Target, an ATP-binding protein from an unclassified Synechococcus (possibly a single domain of it): MRDSIGGKELGSIEAPASMDQWDHFIDFATEHIHRVIADESRAYKLKLAYEELISNIIRAANANKSVADKDAKLAVSLMLRNEDGEPWLVLRTSDTGIQFNPNFNQGPPFDTNQPVHERKIGGLGIFLIEQSVDKVSYDWINGNNVYELCMACNPEVVKQP

Starting minibinder: MSKKDIEELEEILEDLLDSMRRIMIFILFFNGKFDIRILKIYRKVKRIIRKAMKELEEEKKRQ

All structures and effects on binding were computed, not measured, with each outcome reflecting how a prediction model judged the interface.

## Design 1

If p.Arg21Lys and p.Leu28Ile were engineered into helix 1, the target was predicted to find the binder an essentially unchanged partner. Both mutations were conservative, and the binder could not be placed reliably with or without them. The starting sequence remained the template.

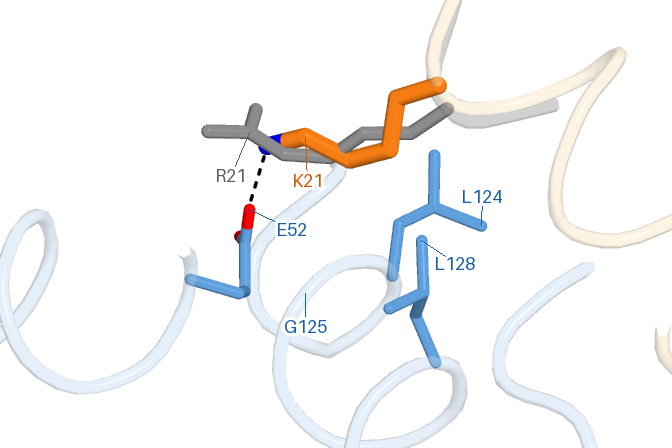
p.Arg21Lys with target Glu52, Leu124, Gly125 and Leu128, showing the old side chain in gray, the new one in orange and target residues in blue. These views use one predicted model apiece and draw its polar contacts as dashes; a bond that most other predictions lack is treated as absent in the text.

## Design 2

The p.Ile25Val, p.Tyr42Arg variant was predicted to bind less strongly. It shortened a hydrophobic side chain in helix 1 and replaced a ring with a charge in helix 2. Neither binder had a dependable placement, so contacts could not explain the result. The template stayed.

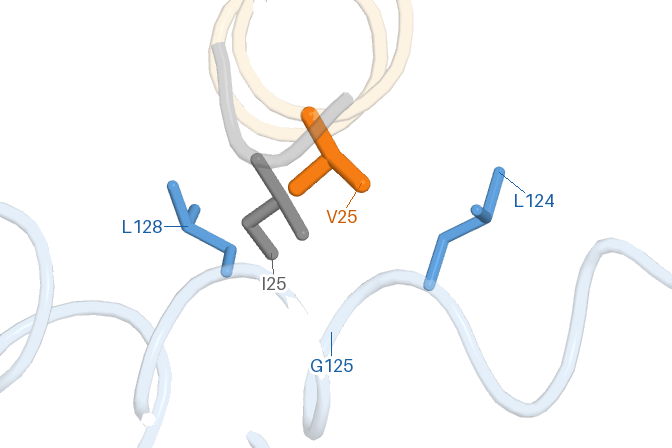
p.Ile25Val with target Leu124, Gly125 and Leu128, the old binder laid onto the new pose.

## Design 3

As modelled, the complex bearing p.Ser19Leu was likely no different in strength from the template's. Exchanging a small polar side chain for a hydrophobic one in helix 1 left the docking uncertain, and the mutation was dropped.

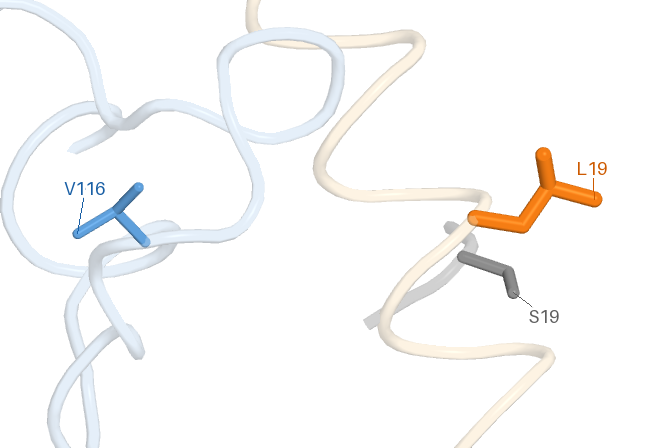
p.Ser19Leu with target Val116.

## Design 4

Predicted effect on affinity of p.Lys40Arg with p.Lys46Asp: detrimental. In helix 2, the first preserved a positive charge and the second reversed one. The binding mode was still unresolved, leaving no contacts to interpret, and neither was kept.

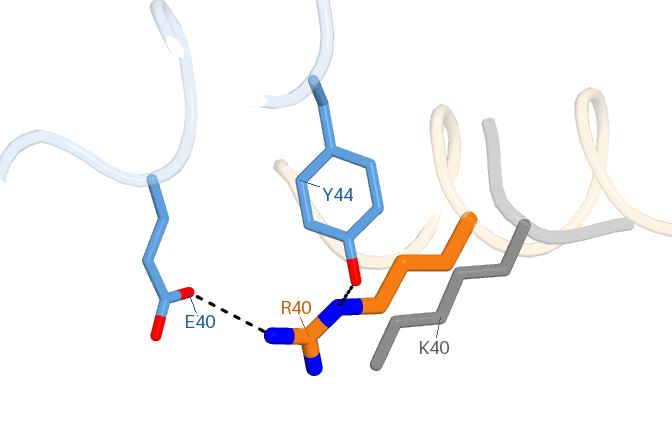
p.Lys40Arg with target Glu40 and Tyr44.

## Design 5

With p.Phe29Leu and p.Phe34Val engineered in, the target was expected to find the binder a tighter partner. A defined pose emerged. Leu29, in helix 1, rested against target Phe127 and Gln131. Val34, in the loop, lay against target Lys45 and hydrogen-bonded through its backbone to target Ser41. Smaller hydrophobic side chains may have let this end of the binder settle, although the mutations were not tested separately. This became the template.

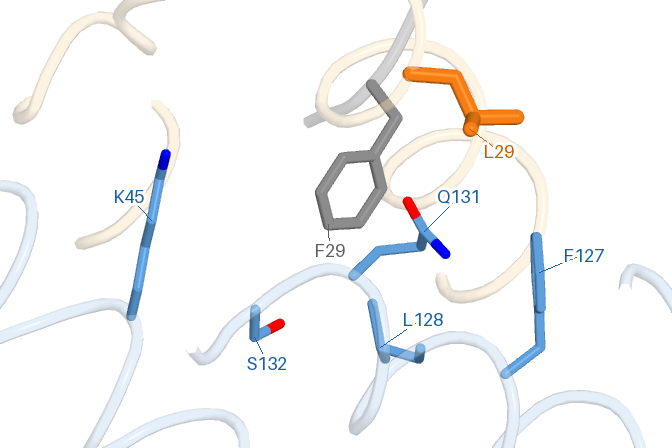
p.Phe29Leu with target Lys45, Phe127, Leu128, Gln131 and Ser132.

## Design 6

The p.Arg47Lys variant was expected to bind about as strongly as the template. Arg47, in helix 2, had only grazed target Glu51, and Lys47 made no lasting contact, so there was apparently little to lose. The template was unchanged.

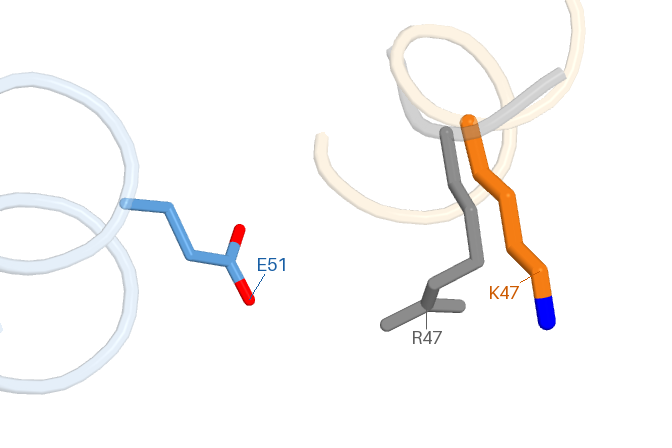
p.Arg47Lys with target Glu51.

## Design 7

The complex bearing p.Ile25Phe was predicted to be looser than the template's. Ile25, in helix 1, had nestled against hydrophobic target Leu124, Phe127 and Leu128. The binder now adopted a different pose, with Phe25 against target Leu48, Ala49, Glu52, Leu128 and Ser132. The ring was perhaps too bulky for the original site, and Ile25 was retained.

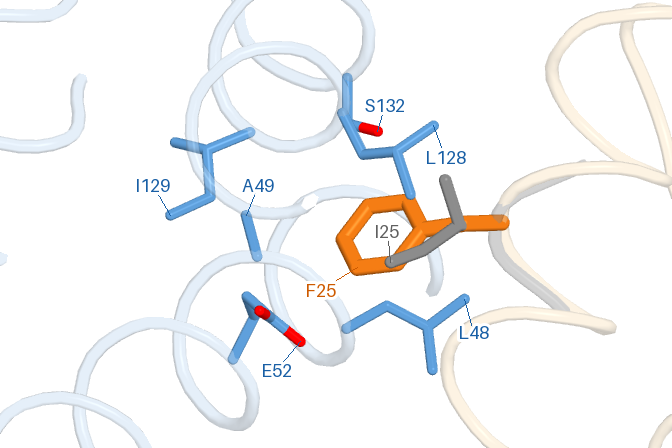
p.Ile25Phe with target Leu48, Ala49, Glu52, Leu128 and Ser132, the old binder laid onto the new pose.

## Design 8

Expected effect on affinity of p.Leu28Lys with p.Leu39Lys: strongly detrimental. Leu28, in helix 1, had touched target Lys45 and Gln131, while Leu39, in helix 2, had covered target Ser41, Tyr44 and Lys45. The variant could no longer be docked reliably. Replacing hydrophobic contacts with positive charges around target Lys45 plausibly caused repulsion. Both mutations were discarded.

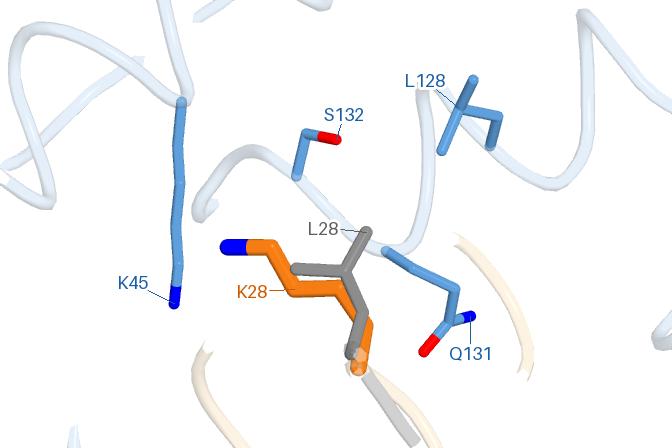
p.Leu28Lys with target Lys45, Leu128, Gln131 and Ser132, the variant laid onto the earlier design's pose.

## Design 9

If p.Arg50Trp was introduced into helix 2, the target was predicted to find the binder a far tighter partner. Arg50 had contacted target Met19 and Trp22 and formed a salt bridge with target Asp23. Trp50 gave up that bridge, but extended the packing to target Ser55, Ile58 and Arg59 and hydrogen-bonded to the backbone of target Met19. An indole, with its broad nonpolar face and hydrogen-bond donor, seemed well suited to this site.

Nearby, binder Lys46 gained a hydrogen bond to target Ser55, while binder Arg47 and Lys54 reached target Trp22 and Met19, respectively. This became the template.

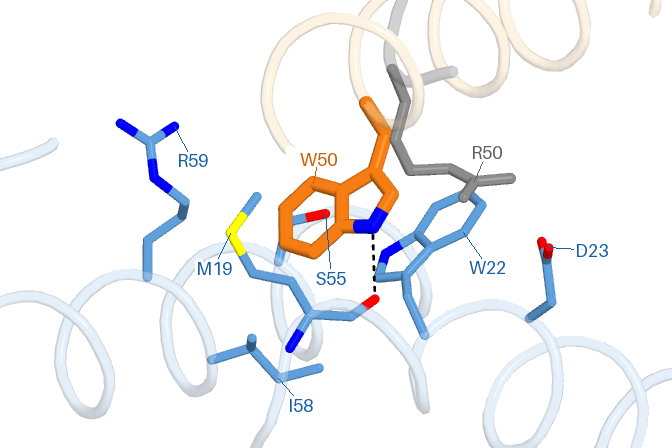
p.Arg50Trp with target Met19, Trp22, Asp23, Ser55, Ile58 and Arg59.

## Design 10

The variant combining p.Ile25Met, p.Gly32Trp, p.Leu39Tyr and p.Arg47Trp was computed to bind far less strongly. Met25 traded target Leu128 for Phe110 and Leu124, Tyr39 traded target Tyr44 for Leu48, and Trp32, in the loop, found no steady partner. Trp47 still touched target Trp22 but could not reproduce arginine's salt bridge to target Asp23. Binder Lys46 also lost its bond to target Ser55. The added bulk may have displaced the helices, though no single mutation could be blamed. None was kept.

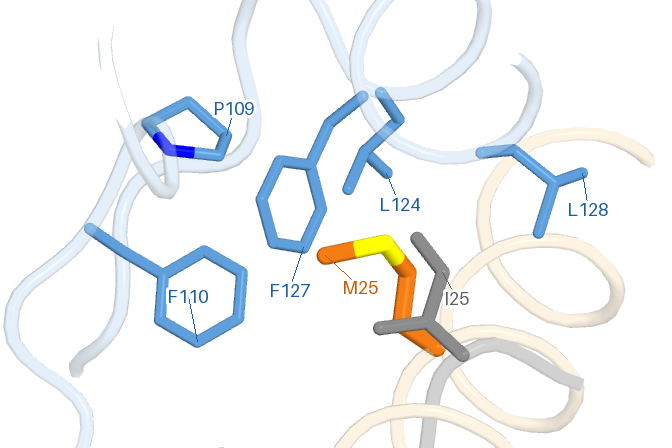
p.Ile25Met with target Pro109, Phe110, Leu124, Phe127 and Leu128.

## Design 11

As modelled, the complex bearing p.Lys40Val and p.Arg47Ser was likely looser than the template's. Val40 preserved lysine's contact with target Tyr44. Short, neutral Ser47 lost the salt bridge to target Asp23 and scarcely reached target Trp22, making it the likelier cause. Binder Arg21 also came close to the like-charged target Arg59. The template stood.

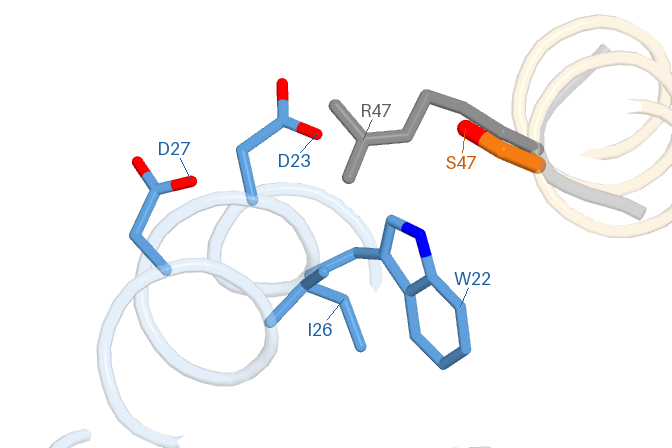
p.Arg47Ser with target Trp22, Asp23, Ile26 and Asp27.

## Design 12

Computed effect on affinity of p.Arg21Ile, p.Tyr42Phe, p.Arg43Val and p.Glu57Arg: strongly detrimental. Ile21 still met target Leu124 and Leu128, but the salt bridge to target Glu52 was gone. Val43 likewise lost the bridge to target Glu51. Phe42 left target Leu48 and Leu128, while Arg57 stayed against target Met19. The salt bridges from binder Glu14 to target Arg59 and binder Arg47 to target Asp23 also broke. This broad loss of charge pairing may have explained the result, and the set was discarded.

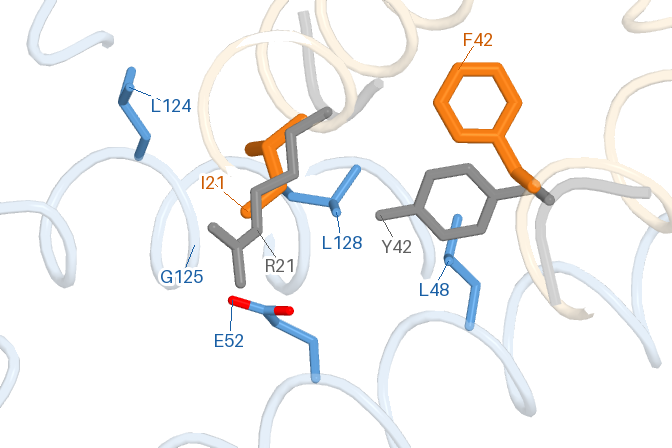
p.Arg21Ile and p.Tyr42Phe with target Leu48, Glu52, Leu124, Gly125 and Leu128.

## Design 13

Given p.Arg21Met, p.Leu28Lys, p.Lys40Arg and p.Arg47Leu, the binder was expected to make a far looser partner for the target. No trustworthy pose remained. The mutations removed the arginines that had paired with target Glu52 and Asp23, and again put lysine at a position that had faced target Lys45. Either could have contributed, and the template was retained.

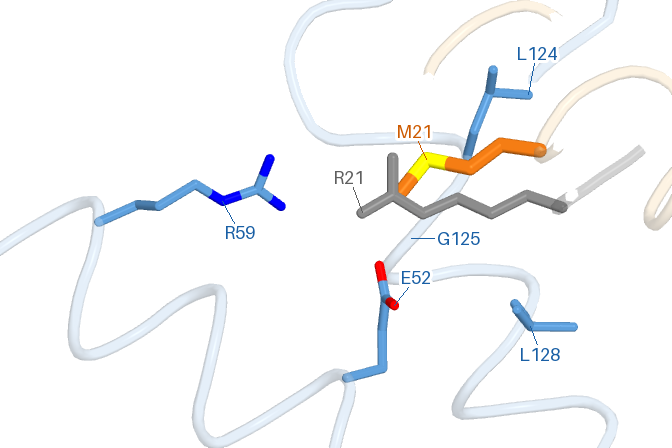
p.Arg21Met with target Glu52, Arg59, Leu124, Gly125 and Leu128.

## Design 14

The p.Glu14Asp, p.Leu29Met, p.Ile36Arg, p.Lys54Val variant was predicted to bind less strongly. Asp14 kept the salt bridge to target Arg59, and Met29 leaned on target Phe127, which leucine had only brushed. Arg36, in helix 2, gained a salt bridge to target Glu40 but lost touch with target Ser41. Val54 held target Met19 but not Asp20, and binder Glu57 slipped off target Met19. The new charge pair apparently did not offset the losses, though the contacts gave no clear cause. Nothing was carried forward.

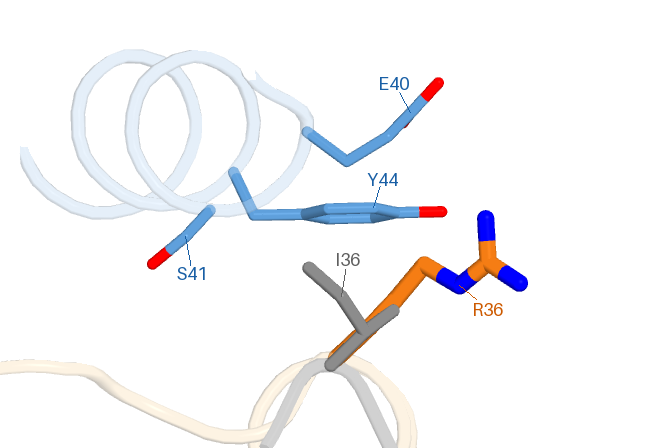
p.Ile36Arg with target Glu40, Ser41 and Tyr44.

## Design 15

The complex bearing p.Glu14Trp, p.Gly32Met and p.Trp50Ile was expected to be much looser than the template's. Trp14, in helix 1, lay against target Arg59 and Val116 but forfeited the salt bridge, and Met32 made no stable contact. Ile50 touched only target Met19 and Trp22, losing the backbone hydrogen bond and the reach to target Ser55, Ile58 and Arg59. Hydrophobicity alone seemed insufficient there, although the other mutations clouded that reading. The template stayed.

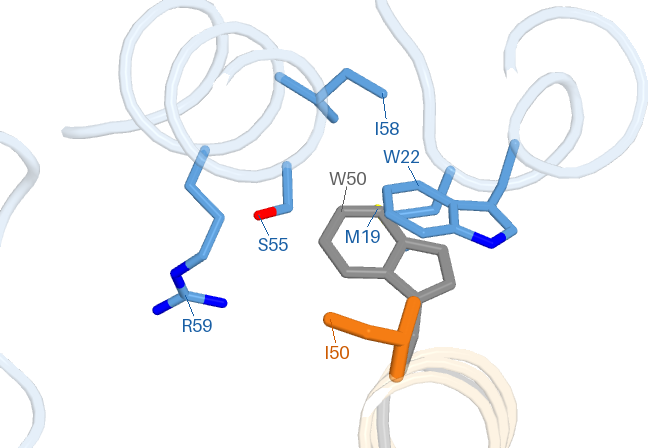
p.Trp50Ile with target Met19, Trp22, Ser55, Ile58 and Arg59.

## Design 16

Modelled effect on affinity of p.Leu29Glu with p.Lys46Glu: strongly detrimental. Glu29 formed a salt bridge with target Arg119. However, where Lys46 had paired with target Glu52 and hydrogen-bonded to target Ser55, Glu46 placed a negative charge beside target Glu51 and Glu52. Binder Trp50 also lost its hydrogen bond. Repulsion from this acidic patch was a plausible cause, consistent with design 4, which included Asp46. Both mutations were dropped.

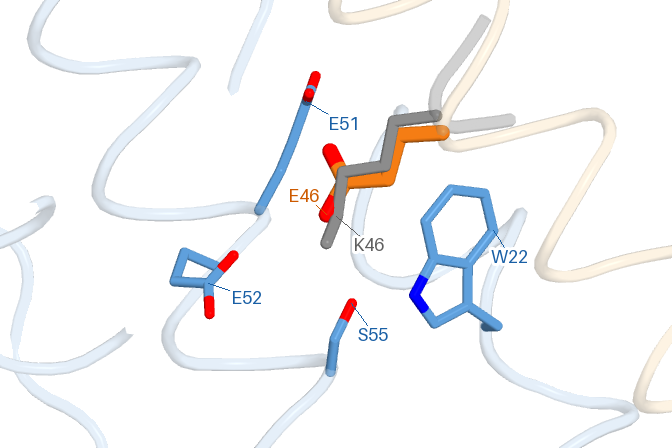
p.Lys46Glu with target Trp22, Glu51, Glu52 and Ser55.

## Design 17

If p.Arg22Ile, p.Leu39Ile and p.Lys54Tyr were engineered in, the target was predicted to find the binder a tighter partner. Ile22, in helix 1, kept arginine's contact with target Leu124, and Tyr54 kept lysine's with target Met19 and Asp20. Ile39 stayed on target Tyr44 but left target Lys45. Elsewhere, binder Tyr42 gained a hydrogen bond to target Glu52, and binder Arg21 left target Leu128.

These small shifts did not clearly explain the gain, but uncharged side chains may have better suited target Leu124 and Met19. All three mutations entered the template.

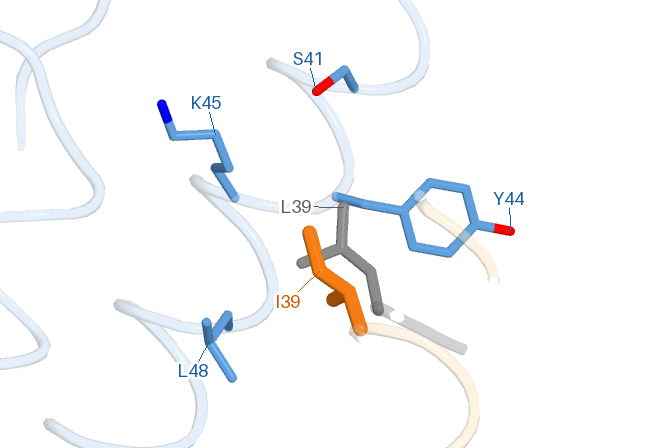
p.Leu39Ile with target Ser41, Tyr44, Lys45 and Leu48.

## Design 18

The p.Trp50Arg variant was expected to bind far less strongly. The restored arginine hydrogen-bonded to target Ser55, but lost tryptophan's packing and its bond to the target Met19 backbone, and sat near positively charged target Arg59. Binder Lys46 lost target Ser55, and binder Tyr54 lost target Asp20. As a lone mutation, it supported design 9 in marking Trp50 as an anchor, and the template was kept.

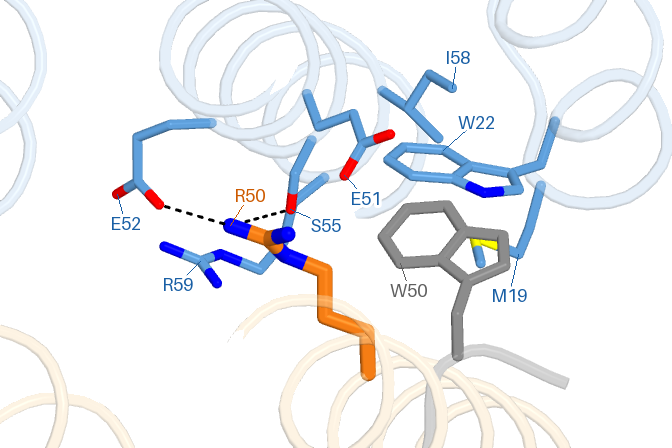
p.Trp50Arg with target Met19, Trp22, Glu51, Glu52, Ser55, Ile58 and Arg59.

## Design 19

As modelled, the complex bearing p.Leu28Ile, p.Gly32Pro, p.Ile36Pro and p.Arg47Lys was likely tighter than the template's. Pro32 made a backbone hydrogen bond to target Lys45, which glycine had merely skimmed. Ile28 kept target Gln131 but left Lys45, and Pro36 kept target Glu40 and Tyr44 but left Ser41. Lys47 preserved the salt bridge to target Asp23 and added contact with target Trp22. Binder Arg21 regained target Leu128, while binder Tyr42 lost its hydrogen bond.

The prolines may have stiffened the loop and the start of helix 2 in a useful shape, though no mutation was isolated here. All four were carried forward.

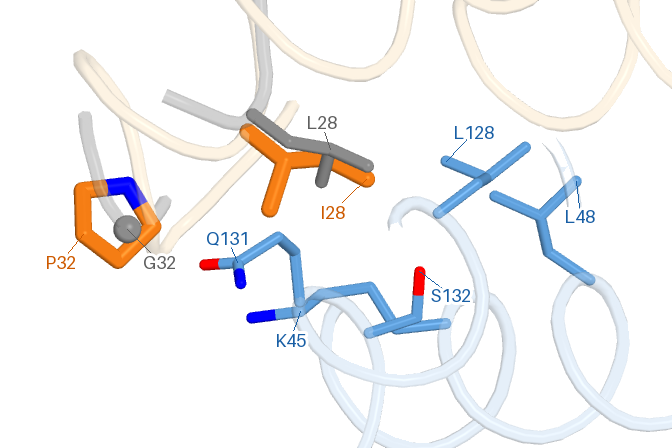
p.Leu28Ile and p.Gly32Pro with target Lys45, Leu48, Leu128, Gln131 and Ser132.

## The resulting binder

Design 19 was the best overall, combining the mutations of designs 5, 9, 17 and 19. Its interface was modelled with confidence, and it was predicted to bind far better than the starting binder.

Final sequence: MSKKDIEELEEILEDLLDSMRIIMIFIILFNPKVDPRIIKIYRKVKKIIWKAMYELEEEKKRQ

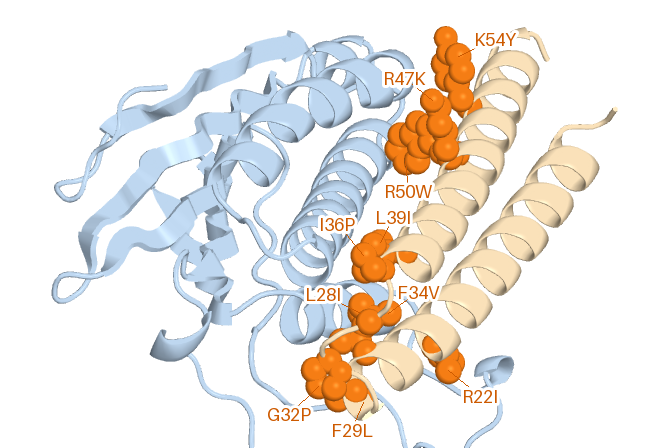
The whole final complex, with the target in pale blue, the binder in pale orange and side chains that differ from the start as orange spheres.

## What the target wanted

The predictions most clearly favored tryptophan at binder position 50, lying among target Met19, Trp22, Ser55, Ile58 and Arg59 and hydrogen-bonding to the Met19 backbone. They also favored moderately sized aliphatic side chains on helix 1: Ile22 and Ile25 against the patch around target Leu124, Phe127 and Leu128, and Ile28 and Leu29 beside target Gln131. Compact binder residues Pro32, Val34, Pro36 and Ile39 suited the surface around target Ser41, Tyr44 and Lys45, with the loop supplying backbone hydrogen bonds.

Between these patches, the favored designs matched the target's charges. Binder Arg21 and Lys46 paired with target Glu52, binder Arg43 with target Glu51, binder Lys47 with target Asp23, and binder Glu14 with target Arg59.

The predictions argued against replacing binder Trp50 or putting phenylalanine at position 25. On the less direct evidence of combined mutations, they also disfavored lysine at binder positions 28 and 39, bulky residues at 32, an acid at 46, and neutral replacements for the salt-bridging side chains.